# Replacements in a nanobody against a DUF1893 protein

The target is a DUF1893 domain-containing protein from *Haliovirga abyssi*.

Target sequence: MQDTMRILKNNEIIFRSRKKWIYPLFDAEIFIEKFNLNTEEIEIEDKIIGKAAAAFIIKMNVKKIYAHLLSELAKELLEKYNIEYKYDKIVKRINCKTEELFNKEDDVEKIVKILKERVKEN

Starting nanobody binder, numbered sequentially along the chain: QVQLQESGGGLVQAGGSLRLSCAASGTDSNIDIMGWYRQAPGKERELVAGITTVGLTSYADSVKSRFTISRDNAKNTVYLQMNSLKPEDTAVYYCAAGDTMAEEDAYWGQGTQVTVSS

Here is the predicted structure of the unmutated complex.
Amino acid sequence: MQDTMRILKNNEIIFRSRKKWIYPLFDAEIFIEKFNLNTEEIEIEDKIIGKAAAAFIIKMNVKKIYAHLLSELAKELLEKYNIEYKYDKIVKRINCKTEELFNKEDDVEKIVKILKERVKEN
Amino acid sequence: QVQLQESGGGLVQAGGSLRLSCAASGTDSNIDIMGWYRQAPGKERELVAGITTVGLTSYADSVKSRFTISRDNAKNTVYLQMNSLKPEDTAVYYCAAGDTMAEEDAYWGQGTQVTVSS
């Protein structure tokens, strides 16, 4: 299995993860903090970006993303926060529990809080 | 499994220099991130410096401009050049290696004592 998520700066991969679900973004958050990255100068490339992942990216103040698969729910949230995005394919919804859970929730802080609580339970 | 072999610690007078080395070996020796942490008595372990395979570096504010991290990717070896050492740099220095900055996922060395006398 190839990378599920990458951080790029000046088109160079500076971080990569093969973890699944939201875990690559949690690792990205730690990496950004420890390496003191300017989040306006990086891009997150991710295999699948649904609404939960989009909320997390917005909370991390990352301004540019590339999704291989993007949900319309994520797209709407990214546009609301003026995140530059591109994608290979778009669908109405990602078929997963977090997409269903946050279908009608646009509060980024609430979404991220719930995601972090779910990781701690695991 | 990865083993980390540290060397280069010791006793030095304030203003002096030391160079730490840490070599990674084992079946999973392709390590994306390597670095140094330190822990002084009674304090929490803190990141001192980190480096990626592409040469991106990070430094604690307290060591910026005095410490330099470097790595030799072919040897899976990381180095920490410590200049202008101060008594507050006294600690056990630990090499860490892994694919992320998550400490629970990292491999750790046994630690090497650095003591800076005034």

Nothing here is measured: all structures and effects on binding are model predictions.

## 1. Aspartate 32 to tyrosine

For the aspartate 32 to tyrosine mutant, the predicted strength of binding shrinks. In the binder's CDR1, Asp32 only grazes target Arg16, whereas tyrosine packs against Ile14 and Phe15 and hydrogen-bonds to their backbone. Neighboring binder Ile33 loses target Phe15, so the ring may disturb the loop, though the contacts alone do not explain the decline.

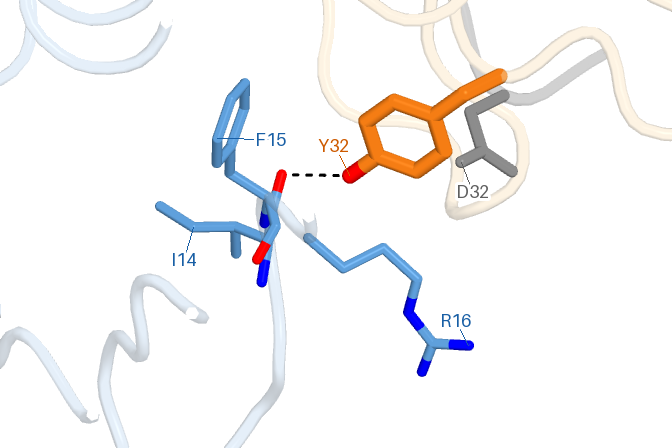
Aspartate 32 to tyrosine beside target Ile14, Phe15 and Arg16, with the old side chain gray, the new one orange and target residues blue. In every panel, a dashed line is a polar contact in that particular model; a bond that most other predictions lack is treated as absent in the text.

## 2. Valine 54 to phenylalanine, aspartate 105 to glycine

Think of valine 54 to phenylalanine with aspartate 105 to glycine as a predicted downgrade to binding. In CDR2, Val54 rests on target Glu12 and Ile14; phenylalanine instead spans Ile13 through Arg16. In CDR3, glycine gives up the salt bridge to target Lys19, and binder Met101 also loses target Phe31. These losses may outweigh the wider packing.

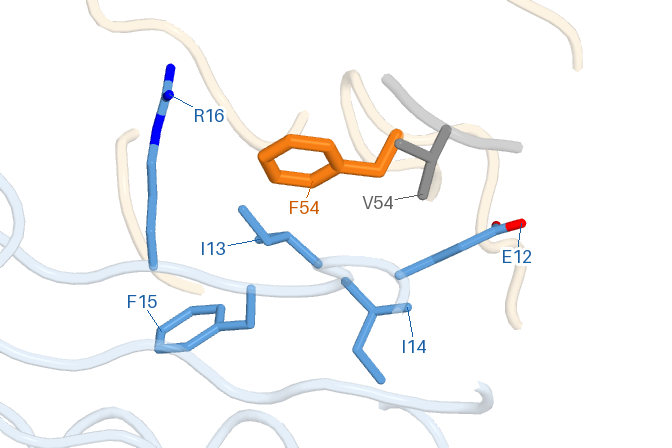
Valine 54 to phenylalanine, with target Glu12 through Arg16.

## 3. Glycine 50 to phenylalanine

The modelled interaction made by the glycine 50 to phenylalanine mutant loses much strength against the best design so far. Gly50, in CDR2, lies at the margin of target Phe35, and the mutant cannot be placed reliably on the target. There is probably no room here for a ring.

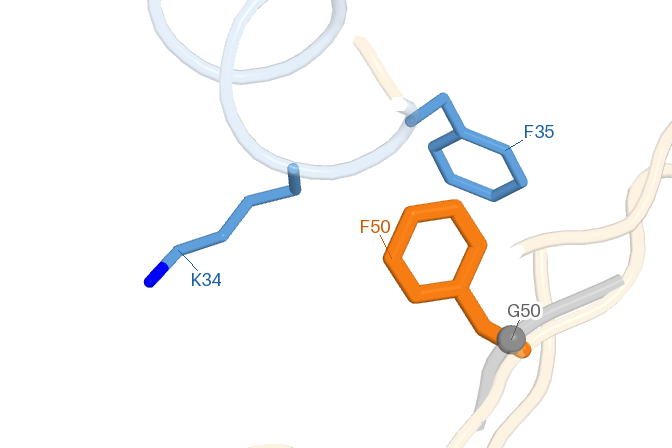
Glycine 50 to phenylalanine, overlaid on the earlier pose, with target Lys34 and Phe35.

## 4. Isoleucine 51 to leucine, leucine 56 to isoleucine

The replacements here are isoleucine 51 to leucine and leucine 56 to isoleucine: predicted binding worsens sharply. In CDR2, Ile51 brushes target Phe35, while Leu56 lies against Ile14 and Phe35. The mutant's position is uncertain. Both replacements preserve size and hydrophobicity, suggesting that side-chain branching matters at one or both sites.

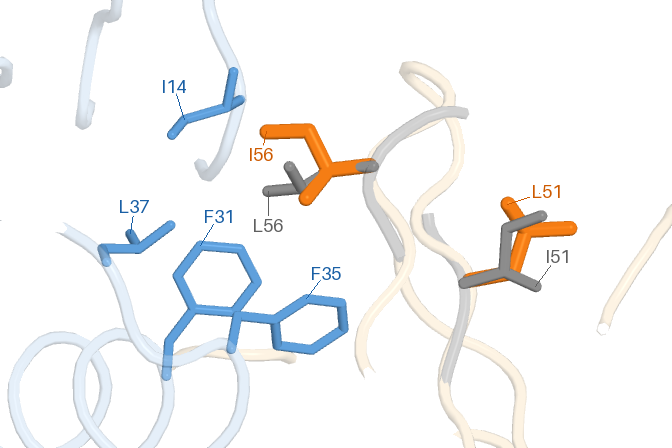
Leucine 56 to isoleucine and isoleucine 51 to leucine, overlaid on the earlier pose, with target Ile14, Phe31, Phe35 and Leu37.

## 5. Isoleucine 33 to phenylalanine

The calculations indicate that isoleucine 33 to phenylalanine strongly disfavors complex formation. Ile33, in CDR1, nestles among target Phe15, Phe31 and Phe35. No dependable arrangement emerges for the mutant, perhaps because this aromatic cluster accommodates a compact aliphatic group but not another ring.

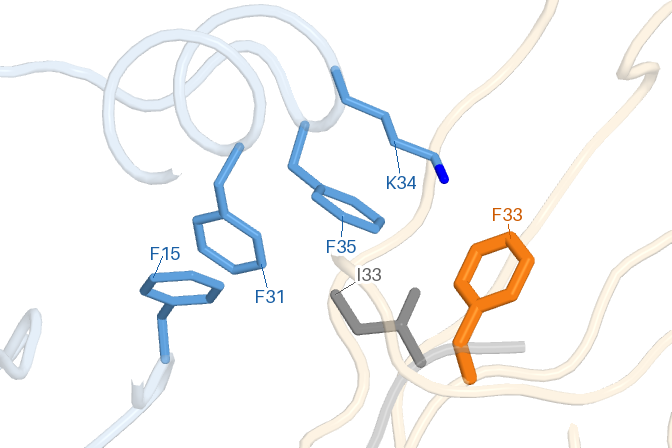
Isoleucine 33 to phenylalanine, with target Phe15, Phe31, Lys34 and Phe35.

## 6. Threonine 52 to arginine, methionine 101 to tryptophan

With threonine 52 to arginine and methionine 101 to tryptophan, the computed strength of binding shrinks greatly. Thr52 in CDR2 meets target Phe31 and Phe35; Met101 in CDR3 covers helix residues Ile30, Phe31, Lys34 and Phe35. The model settles on no clear complex. Either a charge against the rings or excess bulk against the helix could be responsible.

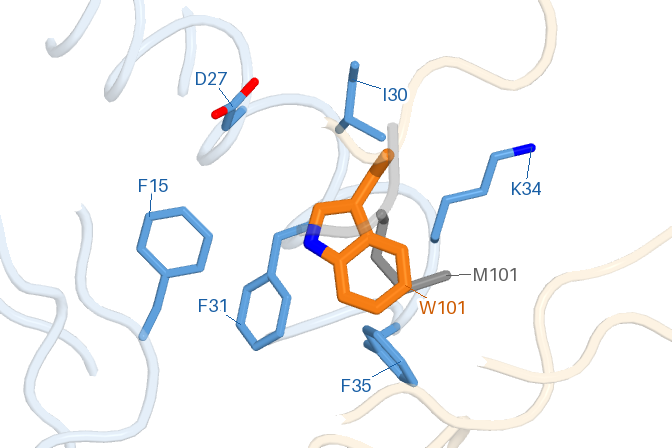
Methionine 101 to tryptophan, with target Phe15, Ile30, Phe31, Lys34 and Phe35.

## 7. Serine 58 to leucine, methionine 101 to glutamine

Think of serine 58 to leucine plus methionine 101 to glutamine as a large downgrade to predicted binding. Ser58, in CDR2, hydrogen-bonds to the backbone of target Lys34 and touches Phe35. Leucine lacks its hydroxyl, while glutamine brings a polar amide to a largely hydrophobic helix face. Either could be costly, but the new contacts cannot be read reliably.

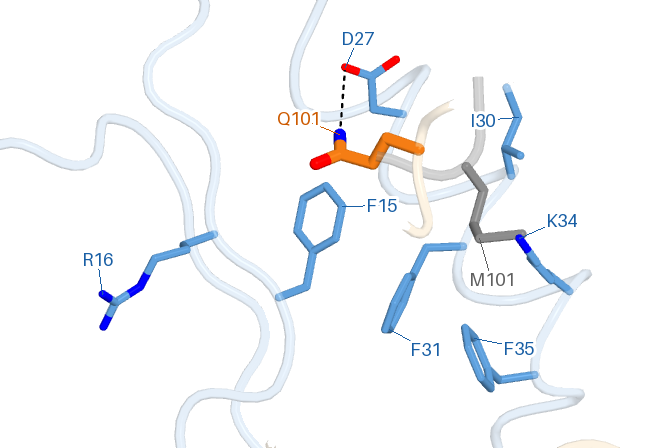
Methionine 101 to glutamine, with target Asp27, Ile30, Phe31, Lys34 and Phe35.

## 8. Threonine 57 to alanine, serine 58 to tyrosine

The mutant combining threonine 57 to alanine and serine 58 to tyrosine loses much predicted strength against the best design so far. Its placement is unresolved. Binder Thr57 only skims target Phe35, so the likelier cause is the loss of Ser58, whose short hydroxyl side chain suits the nearby Lys34 backbone.

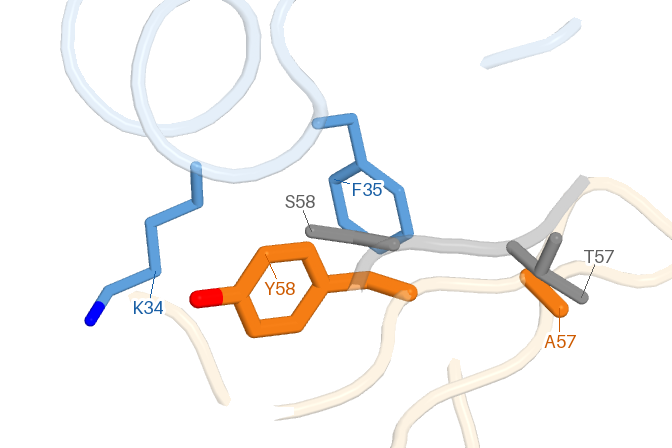
Serine 58 to tyrosine and threonine 57 to alanine, with target Lys34 and Phe35.

## 9. Aspartate 32 to glutamine

Here the replacement is aspartate 32 to glutamine: predicted binding improves. Where aspartate hardly reaches target Arg16, glutamine lies along Phe15 and Arg16 and hydrogen-bonds to the Arg16 backbone. Binder Asp105 also no longer sits near the like charge of target Asp27. A longer, neutral, flexible side chain seems to suit this strand, and Gln32 is carried forward.

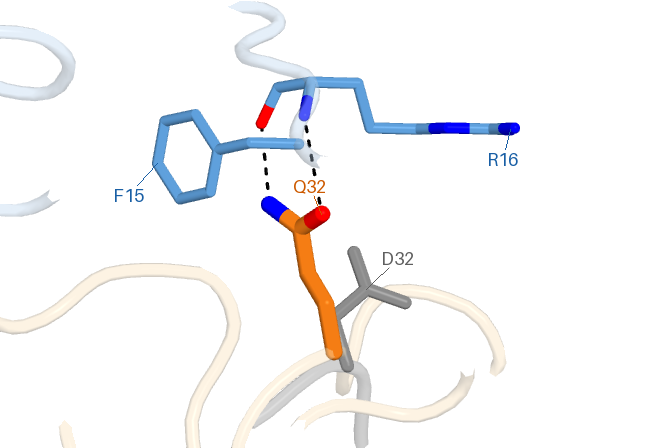
Aspartate 32 to glutamine, with target Phe15 and Arg16.

## 10. Glutamine 32 to leucine, threonine 100 to asparagine

The calculations indicate that glutamine 32 to leucine with threonine 100 to asparagine favors complex formation. Leucine surrenders the hydrogen bond but extends its packing across target Ile13 through Arg16. In CDR3, Asn100 keeps threonine's contact with target Phe15, leaves Asp27 and bonds to the Arg16 backbone.

Binder Asp99 also forms a backbone-to-backbone hydrogen bond with Arg16. Binder Leu56 leaves target Phe35 and gains Leu37, and binder Asn30 loses its bond to target Arg18. The pair may divide the work, with leucine covering the strand and asparagine satisfying its backbone. Both are kept.

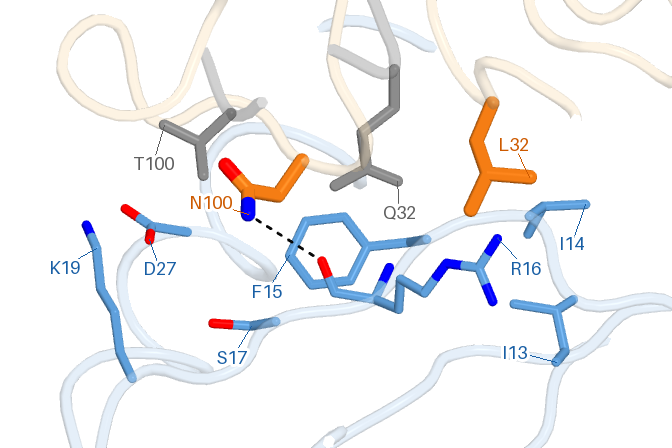
Glutamine 32 to leucine and threonine 100 to asparagine, with target Ile13 through Ser17 and Asp27.

## 11. Valine 54 to proline, leucine 56 to phenylalanine

For valine 54 to proline with leucine 56 to phenylalanine, the expected strength of binding shrinks steeply. Binder Pro54 retains target Ile14 but loses Glu12, while Phe56 adds target Lys9 and Phe35 to leucine's Leu37 contact. The contacts hardly account for so large a decline; proline may strain CDR2.

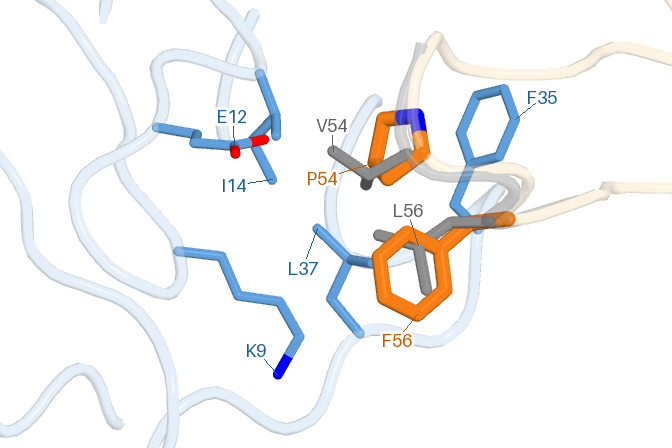
Leucine 56 to phenylalanine and valine 54 to proline, with target Lys9, Glu12, Ile14, Phe35 and Leu37.

## 12. Serine 58 to tyrosine, methionine 101 to tyrosine

Think of serine 58 to tyrosine and methionine 101 to tyrosine together as a major downgrade to modelled binding. Binder Tyr101 extends methionine's packing on target Ile30 and Phe31 to Lys34 and Phe35. Tyr58 touches the latter pair too, but without serine's backbone hydrogen bond. Binder Asn100 loses its bond to target Arg16, and framework Leu47 leaves Lys34. Added packing apparently cannot compensate.

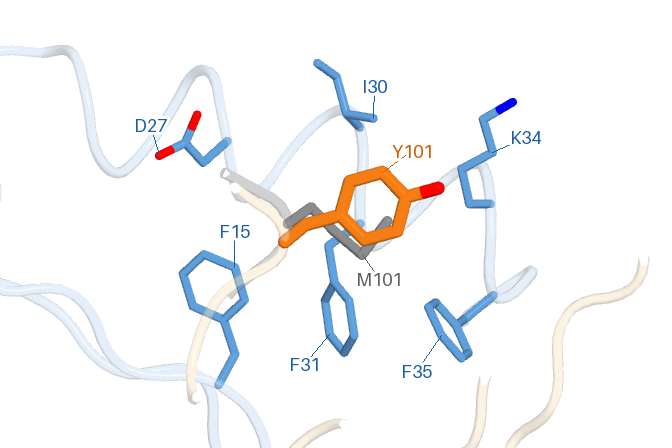
Methionine 101 to tyrosine, with target Ile30, Phe31, Lys34 and Phe35.

## 13. Threonine 52 to proline, asparagine 100 to phenylalanine

The computed interaction of the mutant with threonine 52 to proline and asparagine 100 to phenylalanine is far weaker than that of the best design so far. No trustworthy complex results. Proline may distort CDR2 where Thr52 meets target Phe31 and Phe35, and phenylalanine cannot reproduce asparagine's side-chain hydrogen bonding.

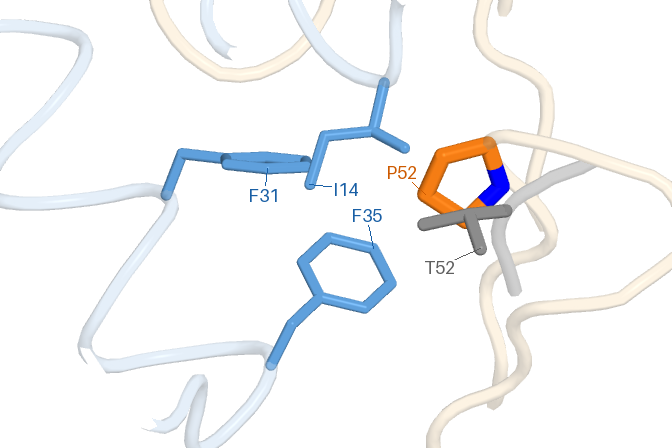
Threonine 52 to proline, with target Ile14, Phe31 and Phe35.

## 14. Asparagine 100 to glutamate

This time the replacement is asparagine 100 to glutamate: predicted binding worsens markedly. Glutamate retains target Phe15 but exchanges the Arg16 backbone bond for one to Ser17, and binder Leu47 loses target Lys34. The new carboxylate lies close to target Asp27, so repulsion is a plausible cause.

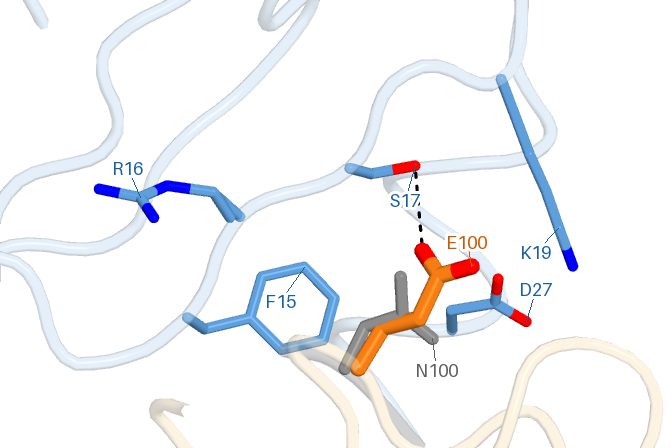
Asparagine 100 to glutamate, with target Phe15, Arg16, Ser17 and Asp27.

## 15. Leucine 32 to threonine, glutamate 104 to proline

The calculations indicate that leucine 32 to threonine with glutamate 104 to proline heavily disfavors complex formation. The shorter threonine keeps target Ile14 and Arg16 but loses Ile13 and Phe15. Proline removes a CDR3 salt bridge to target Lys19. Binder Asp99 also loses its salt bridge to Arg16, and Met101 leaves target Ile30 and Phe31, suggesting that the whole loop loosens.

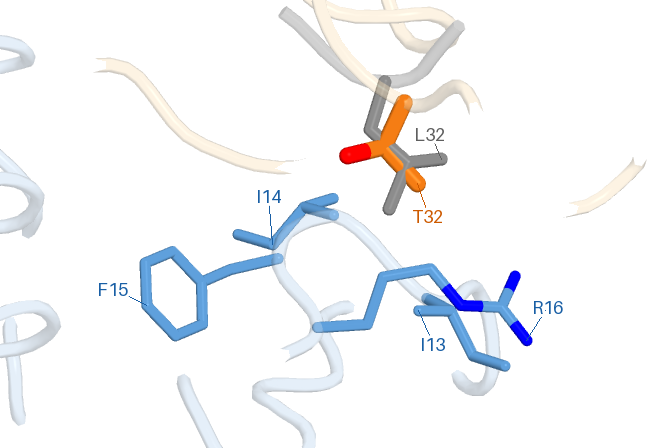
Leucine 32 to threonine, with target Ile13 through Arg16.

## 16. Isoleucine 31 to phenylalanine, methionine 101 to phenylalanine

With isoleucine 31 to phenylalanine and methionine 101 to phenylalanine, the predicted strength of binding grows. Binder position 31 makes no lasting target contact in either form. Phe101 adds target Lys34 and Phe35 to methionine's Ile30 and Phe31, so a nonpolar ring on the helix is the likelier, though unproven, source of the gain.

Binder Asn100 gains target Ser17, while Glu104 nears the like charge of Asp27. Binder Ile33 loses Phe35, Leu47 loses Lys34, and Asp99 loses its Arg16 salt bridge. Both replacements are carried forward.

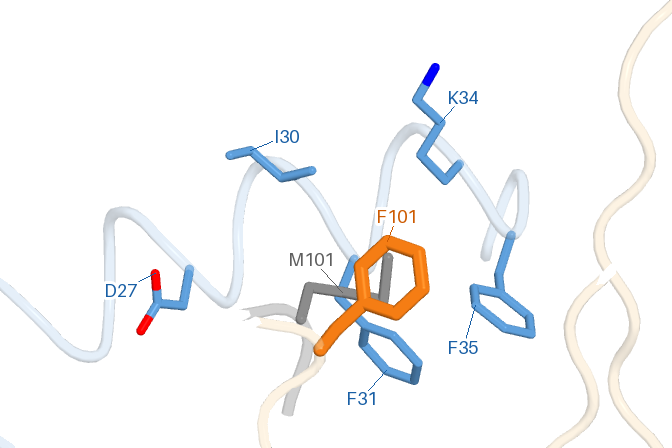
Methionine 101 to phenylalanine, with target Asp27, Ile30, Phe31, Lys34 and Phe35.

## 17. Valine 54 to tryptophan, phenylalanine 101 to tyrosine

Think of valine 54 to tryptophan with phenylalanine 101 to tyrosine as a severe downgrade to expected binding. Binder Trp54 keeps target Ile14 but loses Glu12, and Leu56 leaves target Lys9, although Ile33 regains Phe35. Tyr101 touches the same helix residues as phenylalanine. The contacts explain little; tryptophan's bulk or a poorly accommodated tyrosine hydroxyl could be responsible.

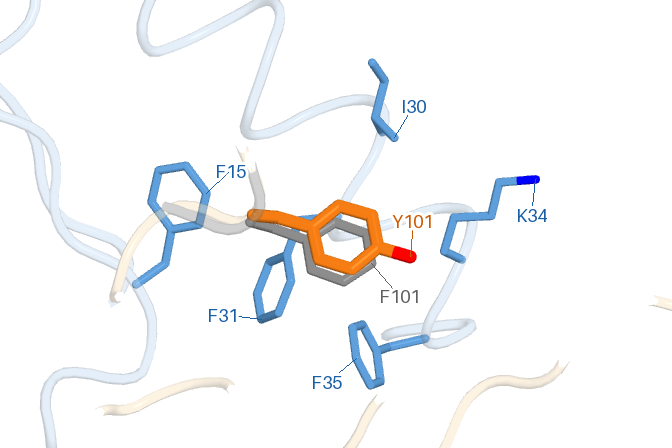
Phenylalanine 101 to tyrosine, with target Phe15, Ile30, Phe31, Lys34 and Phe35.

## What this target wants from a binder

The best design overall is mutant 16, carrying Phe31, Leu32, Asn100 and Phe101. It is predicted to bind far better than the starting nanobody, and its interface is modelled with confidence.

Final sequence: QVQLQESGGGLVQAGGSLRLSCAASGTDSNFLIMGWYRQAPGKERELVAGITTVGLTSYADSVKSRFTISRDNAKNTVYLQMNSLKPEDTAVYYCAAGDNFAEEDAYWGQGTQVTVSS

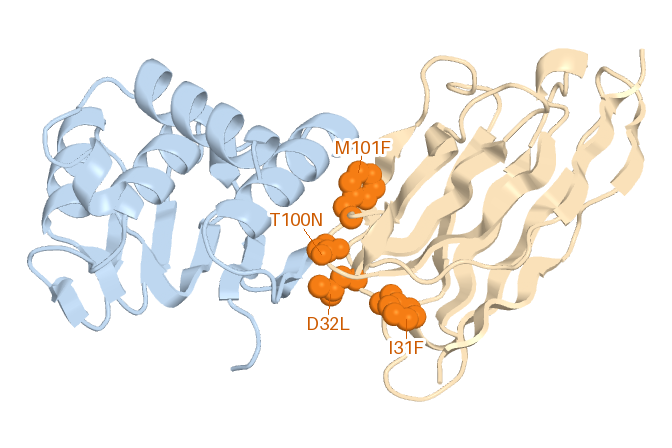
The final complex, with the target pale blue, the binder pale orange and side chains that differ from the start as orange spheres.

Along the target strand from Glu12 to Ser17, the predictions favor medium-sized, uncharged binder side chains: Leu32, Val54 and Asn100, supported by the backbone hydrogen bond from Asp99 to target Arg16.

Against the target helix, they favor a nonpolar ring at binder position 101, compact Ile33 and Thr52, and minimal bulk at Gly50. Ser58 supplies a short hydrogen-bond donor to the target Lys34 backbone. At the edges, binder Leu56 covers target Lys9 and Leu37, while acidic Glu104 and Asp105 pair with Lys19 despite nearby Asp27.

The clearest things to avoid are phenylalanine at binder positions 33 and 50, tyrosine at 32 and glutamate at 100. Prolines at the interface, large residues at 54 or 58, and tyrosine, tryptophan or glutamine at 101 also fare poorly, but only appear in paired replacements. Throughout, the predictions favor well-fitted side chains and preserved polar contacts over simply touching more of the target.